User: The target is a bacterial tRNA-specific adenosine deaminase: MADEPTAADLGYMRLALELAAEAGDRGDVPVGAVVVRDGRILGVGFNTREQDHDPTGHAEVVAMREACRQAQRWRLDGASLYVTLEPCPMCAGTVVNTRIARLVYGAHDPKAGAVRSLYQLCEDPRLNHRVEVIGGVLGVECAALLKGFFRAARARARRARAAGIEEPRWRRGDET
The starting design is a 64-residue minibinder: MSVIEVPNAVVIRFGNRWIIISKDDDGEVVINYRDIEEFAETASPEERGEALAEILKAVERLRR

Predicted complex (target, then binder):
């Protein structure tokens, strides 16, 4: 009875990874997401939180909002969501609210994941909707992209300090 | 504008919108009409020309 990813699932996760790389190139945490129903892509998204100064600009929310606009309704009954990082509580709640039938995610997020790590929101029988969940799909690749992004970000910060380039003002606790 | 290509889909980003061209399981090329209509109503002539060129390339590639 264990659910395994299909060839189509792997293809959609690879698309989500490409979207994740785009977020990284734009300076956001590299997370990408794809919403599919009946073999058709209804919406895609990547993290826009930093770019748009939007605390809800997670890949999953972006993708689900675009899919709802395409479907002309707020429900995504029968749809599958593919995302490169385990959804946080906000996104997991949105998955339940939109009635997503199936969630496929890549890397686990032990610090903020609300699907299998901190919480099991998408499978909680007390809620009015349960979601079929498959985690770890292309998980190694998804995790590597995140690690590479943060490593590069740290290296840039070290080079900026060595060159005397100003840190963002909100990070200057020494203005005392 | 950015273009992402995978075996069965091409995704084109214009500003905050997505134009999604995909090949379904029956082999048919599908374009999300709502995104196209909204884009056509608000895009400049230059943006429309760039988008049309990319859409035509994507449809041709996916039909092969």
């Amino acid at each position: 009875m264990a659910d395994e990813p299909t060839a189509a699932d792997l293809g959609y996760m690879r698309l989500a990874l490409e979207l994740a790389a785009e977020a990284g190139d734009r300076g956001d945490v590299p997370v990408g997401a794809v919403v599919v129903r009946d073999g058709r892509i209804l919406g895609v998204g990547f993290n826009t939180r930093e770019q748009d100064h939007d605390p809800t600009g997670h890949a999953e929310v972006v993708a689900m909002r675009e899919a709802c606009r395409q479907a002309q309704r707020w429900r995504l009954d029968g749809a599958s969501l593919y995302v490169t990082l385990e959804p946080c509580p906000m996104c997991a709640g949105t998955v339940v609210n939109t009635r997503i039938a199936r969630l496929v995610y890549g890397a686990h997020d032990p610090k903020a994941g609300a699907v299998r790590s901190l919480y099991q929101l998408c499978e909680d029988p007390r809620l009015n909707h349960r979601v079929e969940v498959i985690g770890g799909v292309l998980g190694v690749e998804c995790a590597a992209l995140l690690k590479g992004f943060f490593r590069a970000a740290r290296a840039r910060a070290r080079r900026a300090r060595a060159a005397g380039i100003e840190e963002p003002r909100w990070r200057r606790g020494d203005e005392t | 504008m950015s273009v992402i290509e995978v075996p069965n889909a091409v995704v084109i980003r214009f500003g905050n919108r997505w134009i999604i061209i995909s090949k379904d399981d029956d082999g048919e090329v599908v374009i999300n009409y709502r995104d196209i209509e909204e884009f056509a109503e608000t895009a400049s002539p230059e943006e429309r020309g760039e988008a049309l060129a990319e859409i035509l390339k994507a449809v041709e590639r996916l039909r092969r």
How does it sit?

Reply: Every structure and binding outcome here is computed, and none is measured. The binder's strands cover a largely nonpolar patch. Its Ile4, Val6 and Val11 meet target Leu15, Glu18, Leu19 and Val44, while its Arg13, Trp18 and Ile20 extend the coverage to target Ile41 and Phe46. Binder Asn32 hydrogen-bonds to the target's Ile41 backbone, and binder Asp24 and Asp35 form salt bridges with target Arg40 and Arg69, respectively. Each candidate is compared with the parent sequence, the best design so far.

User: What do Asp35Gly and Glu38Asp do in the binder's first helix?

Reply: They are predicted to destabilize the complex. Glycine removes the carboxylate that pairs with target Arg69 and may loosen the helix, while Glu38 has no consistent partner to lose. The candidate cannot be placed reliably, so this explanation is an inference.

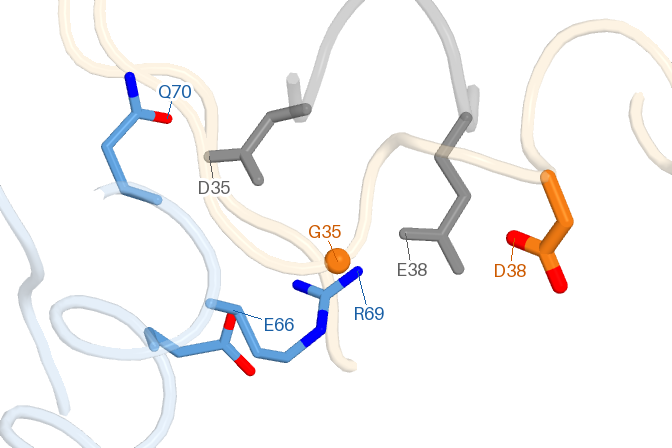
Asp35Gly and Glu38Asp are overlaid on the parent's pose near target Glu66, Arg69 and Gln70, with old side chains gray, new ones orange and target residues blue. The close-ups each come from a single predicted structure, whose polar contacts are dashed; some don't hold up in repeat predictions, and the text doesn't count them.

User: What about Ile4Met with Asp35His?

Reply: This candidate scores below the parent sequence, and its position is uncertain. Flexible methionine replaces a branched strand residue lying against target Glu18 and Leu19, and histidine gives up the negative charge facing target Arg69. Either could be costly.

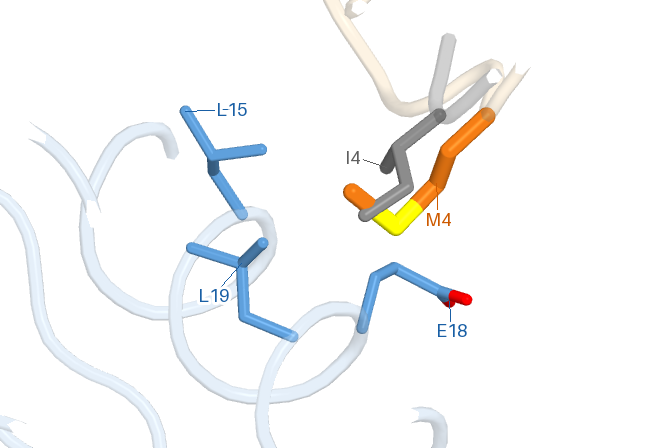
Ile4Met is shown with target Leu15, Glu18 and Leu19.

User: And Asp24Glu with Glu38Asp?

Reply: The result is a poorer predicted binder, with no dependable placement. Both changes preserve charge but alter reach. That might disturb the salt bridge from the binder's third strand to target Arg40, though the contacts do not settle the cause.

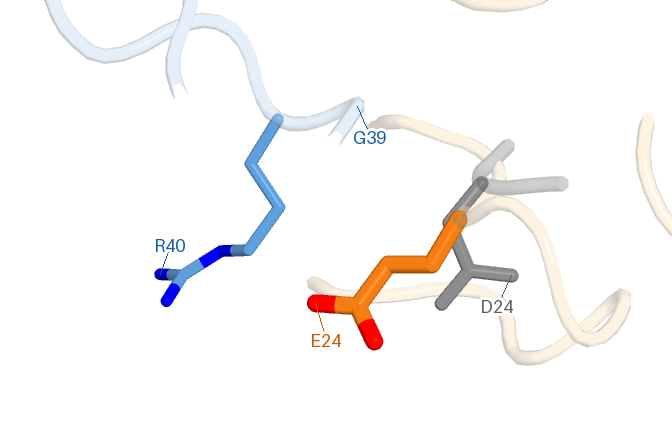
Asp24Glu appears beside target Gly39 and Arg40.

User: How do Val11Ile and Arg17Leu fare?

Reply: They score below the parent sequence. Val11, on the second strand, nestles against target Leu15 and Val44, where isoleucine might crowd the fit. Arg17, on the third, has no regular target contact. The new arrangement is too uncertain to check either change.

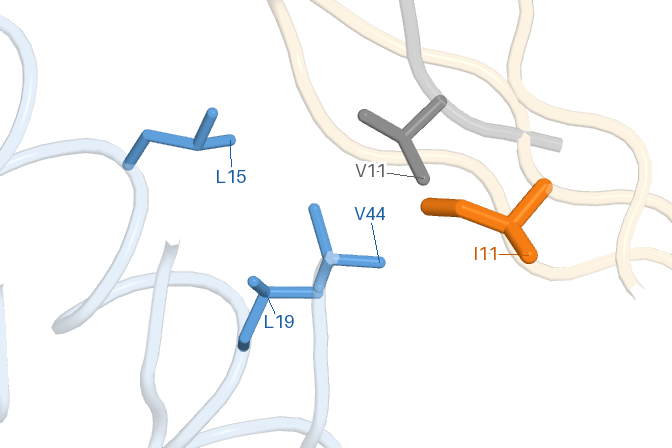
Val11Ile is drawn with target Leu15, Leu19 and Val44.

User: What happens with Ile4Leu, Asn16Gly and Arg34Ala?

Reply: Together they are predicted to destabilize the complex, leaving its geometry unresolved. Leucine reshapes the side chain facing target Glu18 and Leu19, and alanine removes one that lies along target Arg69 and hydrogen-bonds to its backbone. The binder's loop residue Asn16 has no lasting contact here.

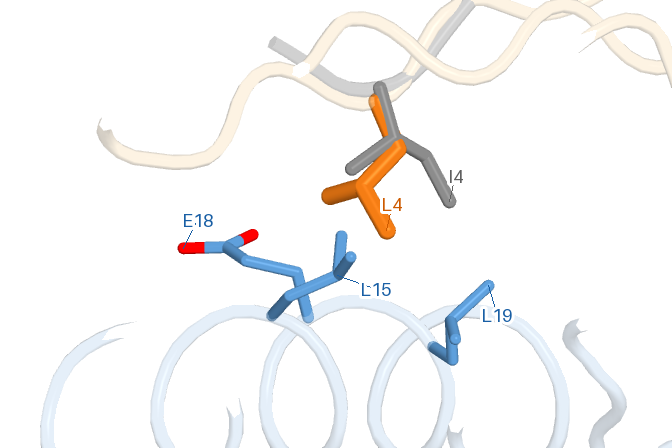
Ile4Leu is overlaid on the parent's pose beside target Leu15, Glu18 and Leu19.

User: And Asp24Arg with Arg34Gln?

Reply: This is a poorer predicted binder. Reversing the charge at position 24 could turn attraction to target Arg40 into repulsion, and glutamine may not reproduce Arg34's contacts with target Arg69. Without a trustworthy placement, both remain guesses.

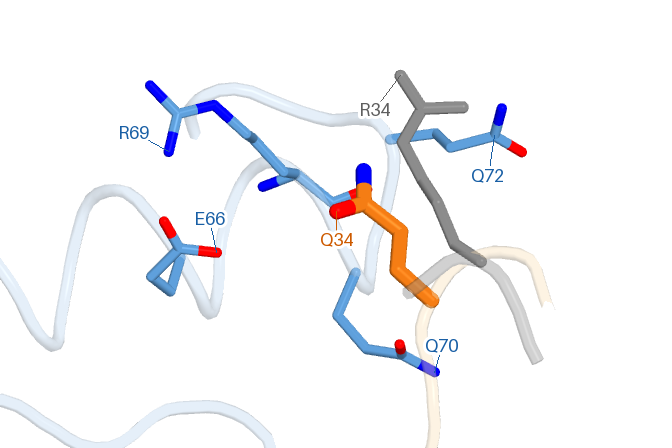
Arg34Gln is shown with target Glu66, Arg69, Gln70 and Gln72.

User: What about Arg17Lys and Tyr33Glu?

Reply: They are predicted to stabilize the complex, and both enter the parent sequence. Position 17 has no persistent target contact before or after. Glu33 grazes target Gln70, whereas tyrosine has no steady partner, and binder Asp35 gains a hydrogen bond to that glutamine. The helix may settle better, but neither change is isolated.

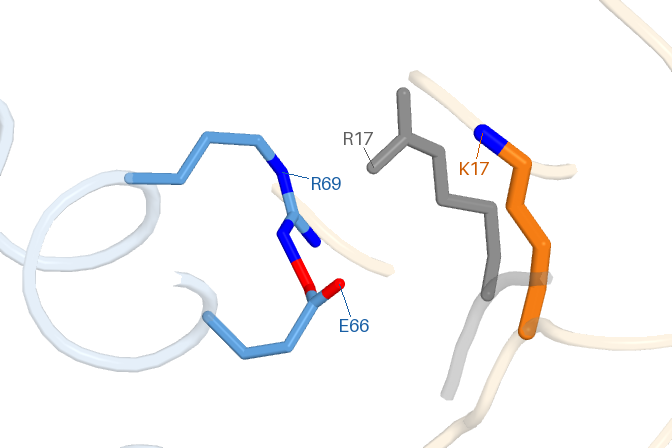
Arg17Lys appears with target Glu66 and Arg69.

User: How do Asp25Tyr, Val30Phe and Glu38Leu compare?

Reply: They score about level with the parent sequence, which is retained. In the binder's loop, Tyr25 exchanges a hydrogen bond to the target's Gly39 backbone for a backbone bond with target Asp38, and rests against both. Phe30 meets target Arg40 as valine does. Leu38 loses a salt bridge to target Arg69 but also a like-charge encounter with target Glu66, so gains and losses may cancel.

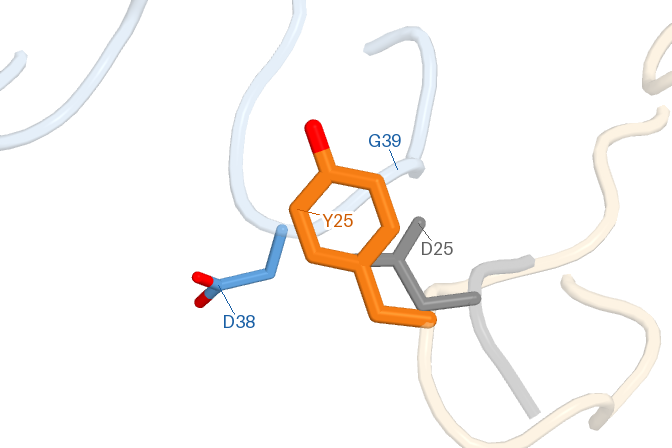
Asp25Tyr is drawn beside target Asp38 and Gly39.

User: What do Lys23Gln, Glu33Asp and Glu38Ser do?

Reply: They make a far poorer predicted binder, with no reliable position on the target. Serine cannot keep Glu38's salt bridge to target Arg69, but the previous candidate loses that too and holds level. Lys23 and Glu33 only brush target Gly39 and Gln70, respectively, so the contacts leave the large drop unexplained.

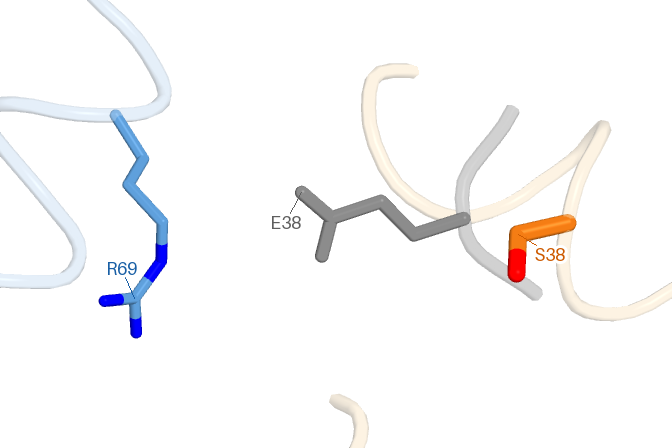
Glu38Ser is shown with target Arg69.

User: And Arg13Gln with Asn32Tyr?

Reply: This candidate scores far below the parent sequence, and its placement is unclear. Binder Asn32 hydrogen-bonds to target Arg40 and the Ile41 backbone, an arrangement a bulky tyrosine probably cannot copy. Glutamine removes a positive charge near target Arg26 but may cover target Phe46 less well. Their separate effects are unknown.

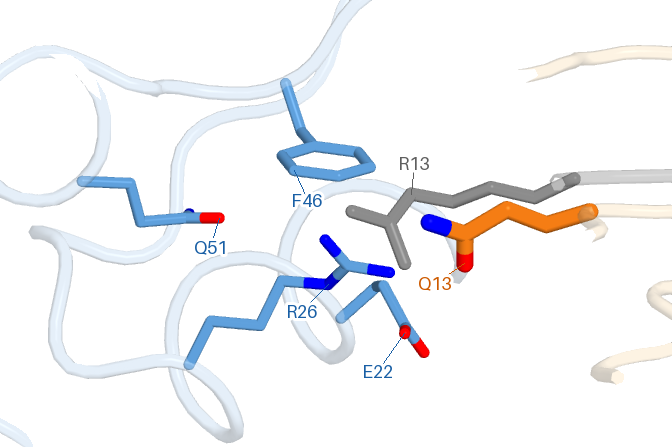
Arg13Gln appears among target Glu22, Arg26, Phe46 and Gln51.

User: What about Ser2Arg with Arg34Ala?

Reply: The pair is predicted to destabilize the complex. Arg2 forms a salt bridge with target Glu22, which serine only skims, but Ala34 keeps little of arginine's contact with target Gln70. The loss at the helix plausibly outweighs the gain on the first strand.

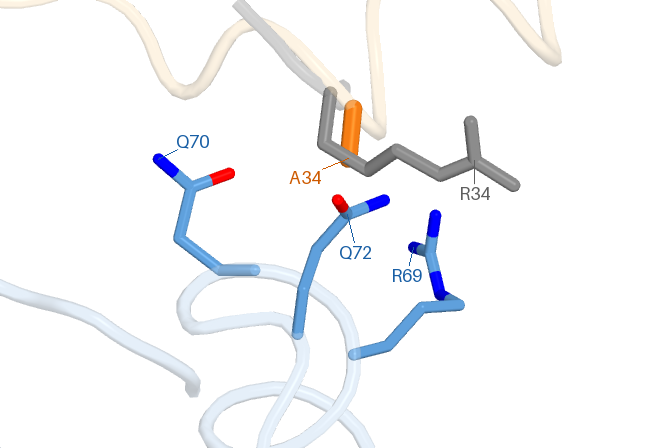
Arg34Ala is drawn with target Arg69, Gln70 and Gln72.

User: How do Ser2Arg, Val6Ile and Trp18Lys fare?

Reply: They give a far better predicted binder, and all are carried forward. Lys18 gives up tryptophan's contacts with target Leu19 and Phe46, still lies against target Val44, and forms a salt bridge with target Glu66. Its hydrocarbon stem and charged tip seem suited to this boundary between nonpolar and acidic surface. Ile6 shifts from target Leu15 to Gly11 and Tyr12, while Arg2 only lightly meets target Glu22 and Asp25. Binder Asn8 and Ser22 gain hydrogen bonds to target Tyr12 and the Ile41 backbone, although binder Glu38 loses its salt bridge. No single change can take the credit.

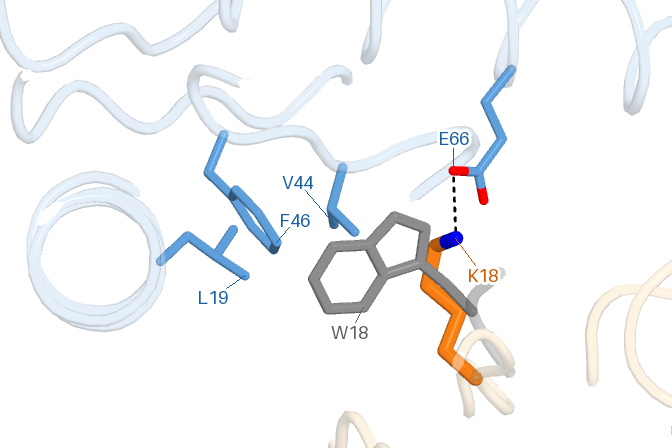
Trp18Lys is shown with target Leu19, Val44, Phe46 and Glu66.

User: What happens with Arg13Lys and Arg34Pro?

Reply: They are predicted to destabilize the complex greatly, and no clear binding arrangement emerges. Arg34 contacts and hydrogen-bonds to target Gln70 and Gln72, using its backbone for the Gln70 bond. Proline lacks an amide hydrogen and could distort this helix. Lysine keeps Arg13's charge but may reach target Glu22 differently.

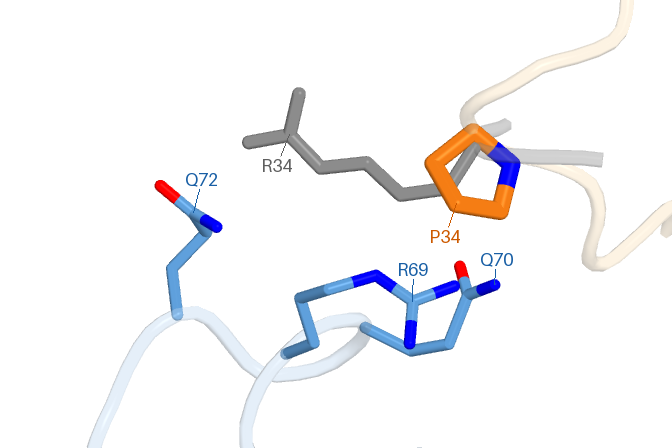
Arg34Pro is overlaid on the parent's pose near target Arg69, Gln70 and Gln72.

User: And Arg13Met with Glu41Arg?

Reply: This candidate scores above the parent sequence and replaces it. Met13 surrenders the salt bridge to target Glu22 but fits against target Leu19, Glu22 and Phe46, with no positive charge beside target Arg26. That arginine now hydrogen-bonds to the binder's Gly15 backbone, and binder Arg2 takes over the pairing with target Glu22. Better packing and less repulsion are plausible reasons, though binder position 41, without steady contact in either form, could contribute indirectly.

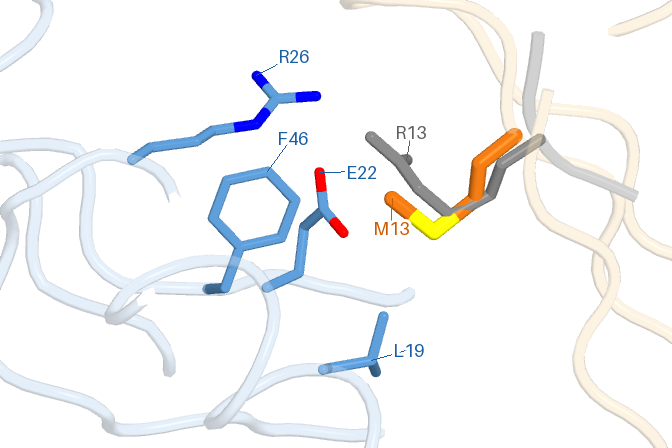
Arg13Met appears with target Leu19, Glu22, Arg26 and Phe46.

User: What do Val11Ser and Arg34His do?

Reply: They produce a much poorer predicted binder. Small, polar serine retains little of valine's contact with target Leu15. His34 contacts and hydrogen-bonds to target Arg69 in place of Gln70. Binder Asn8 and Asn32 lose their hydrogen bonds to target Tyr12 and Arg40, and a new salt bridge from binder Asp24 to Arg40 apparently cannot compensate.

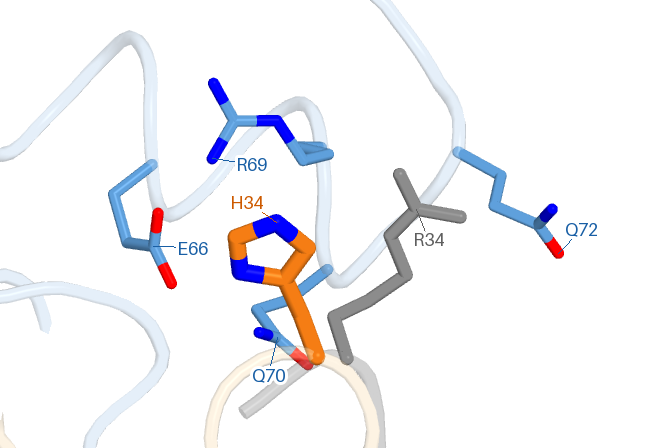
Arg34His is drawn with target Glu66, Arg69, Gln70 and Gln72.

User: What about Asp24Glu and Asp35Pro?

Reply: Predicted stability is about unchanged, so neither is kept. Glu24 reaches target Arg40 for a salt bridge, where aspartate only grazes target Asp38 and Gly39. Pro35 removes a negative charge near target Glu66, but binder Arg34 no longer rests against target Gln70, perhaps offsetting the benefit.

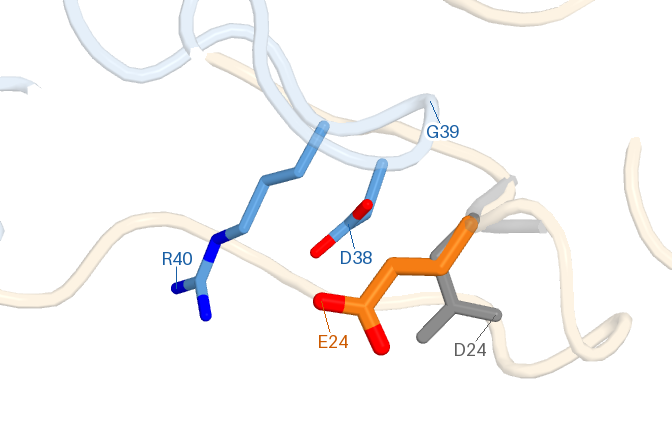
Asp24Glu is shown beside target Asp38, Gly39 and Arg40.

User: Which design comes out best overall?

Reply: The one carrying Ser2Arg, Val6Ile, Arg13Met, Arg17Lys, Trp18Lys, Tyr33Glu and Glu41Arg scores far above the start and has a confidently predicted interface. Its sequence is: MRVIEIPNAVVIMFGNKKIIISKDDDGEVVINERDIEEFARTASPEERGEALAEILKAVERLRR

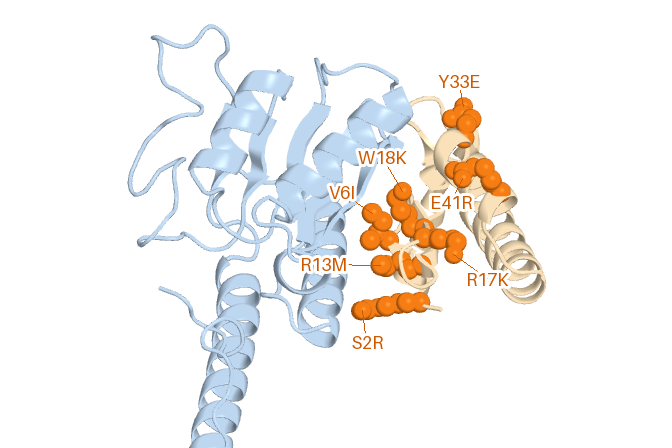
The final complex shows the target in pale blue and the binder in pale orange, with side chains that differ from the start as orange spheres.

User: What does this target want from a binder?

Reply: The predictions favor a nonpolar strand face, with binder Ile4, Ile6, Val11, Met13 and Ile20 covering target Tyr12, Leu15, Leu19, Ile41, Val44 and Phe46. Around it they favor complementary charges: binder Arg2 toward target Glu18 and Glu22, Lys18 toward target Glu66, and Glu33 toward target Arg40. Small polar side chains at binder positions 8, 22 and 32 supply hydrogen bonds, and binder Arg34 lies against target Gln70.

They disfavor candidates that replace binder Arg34, put serine at position 11 or put tyrosine at position 32, and an added salt bridge does not guarantee a predicted gain. Because every candidate combines changes, these preferences are inferences about each position.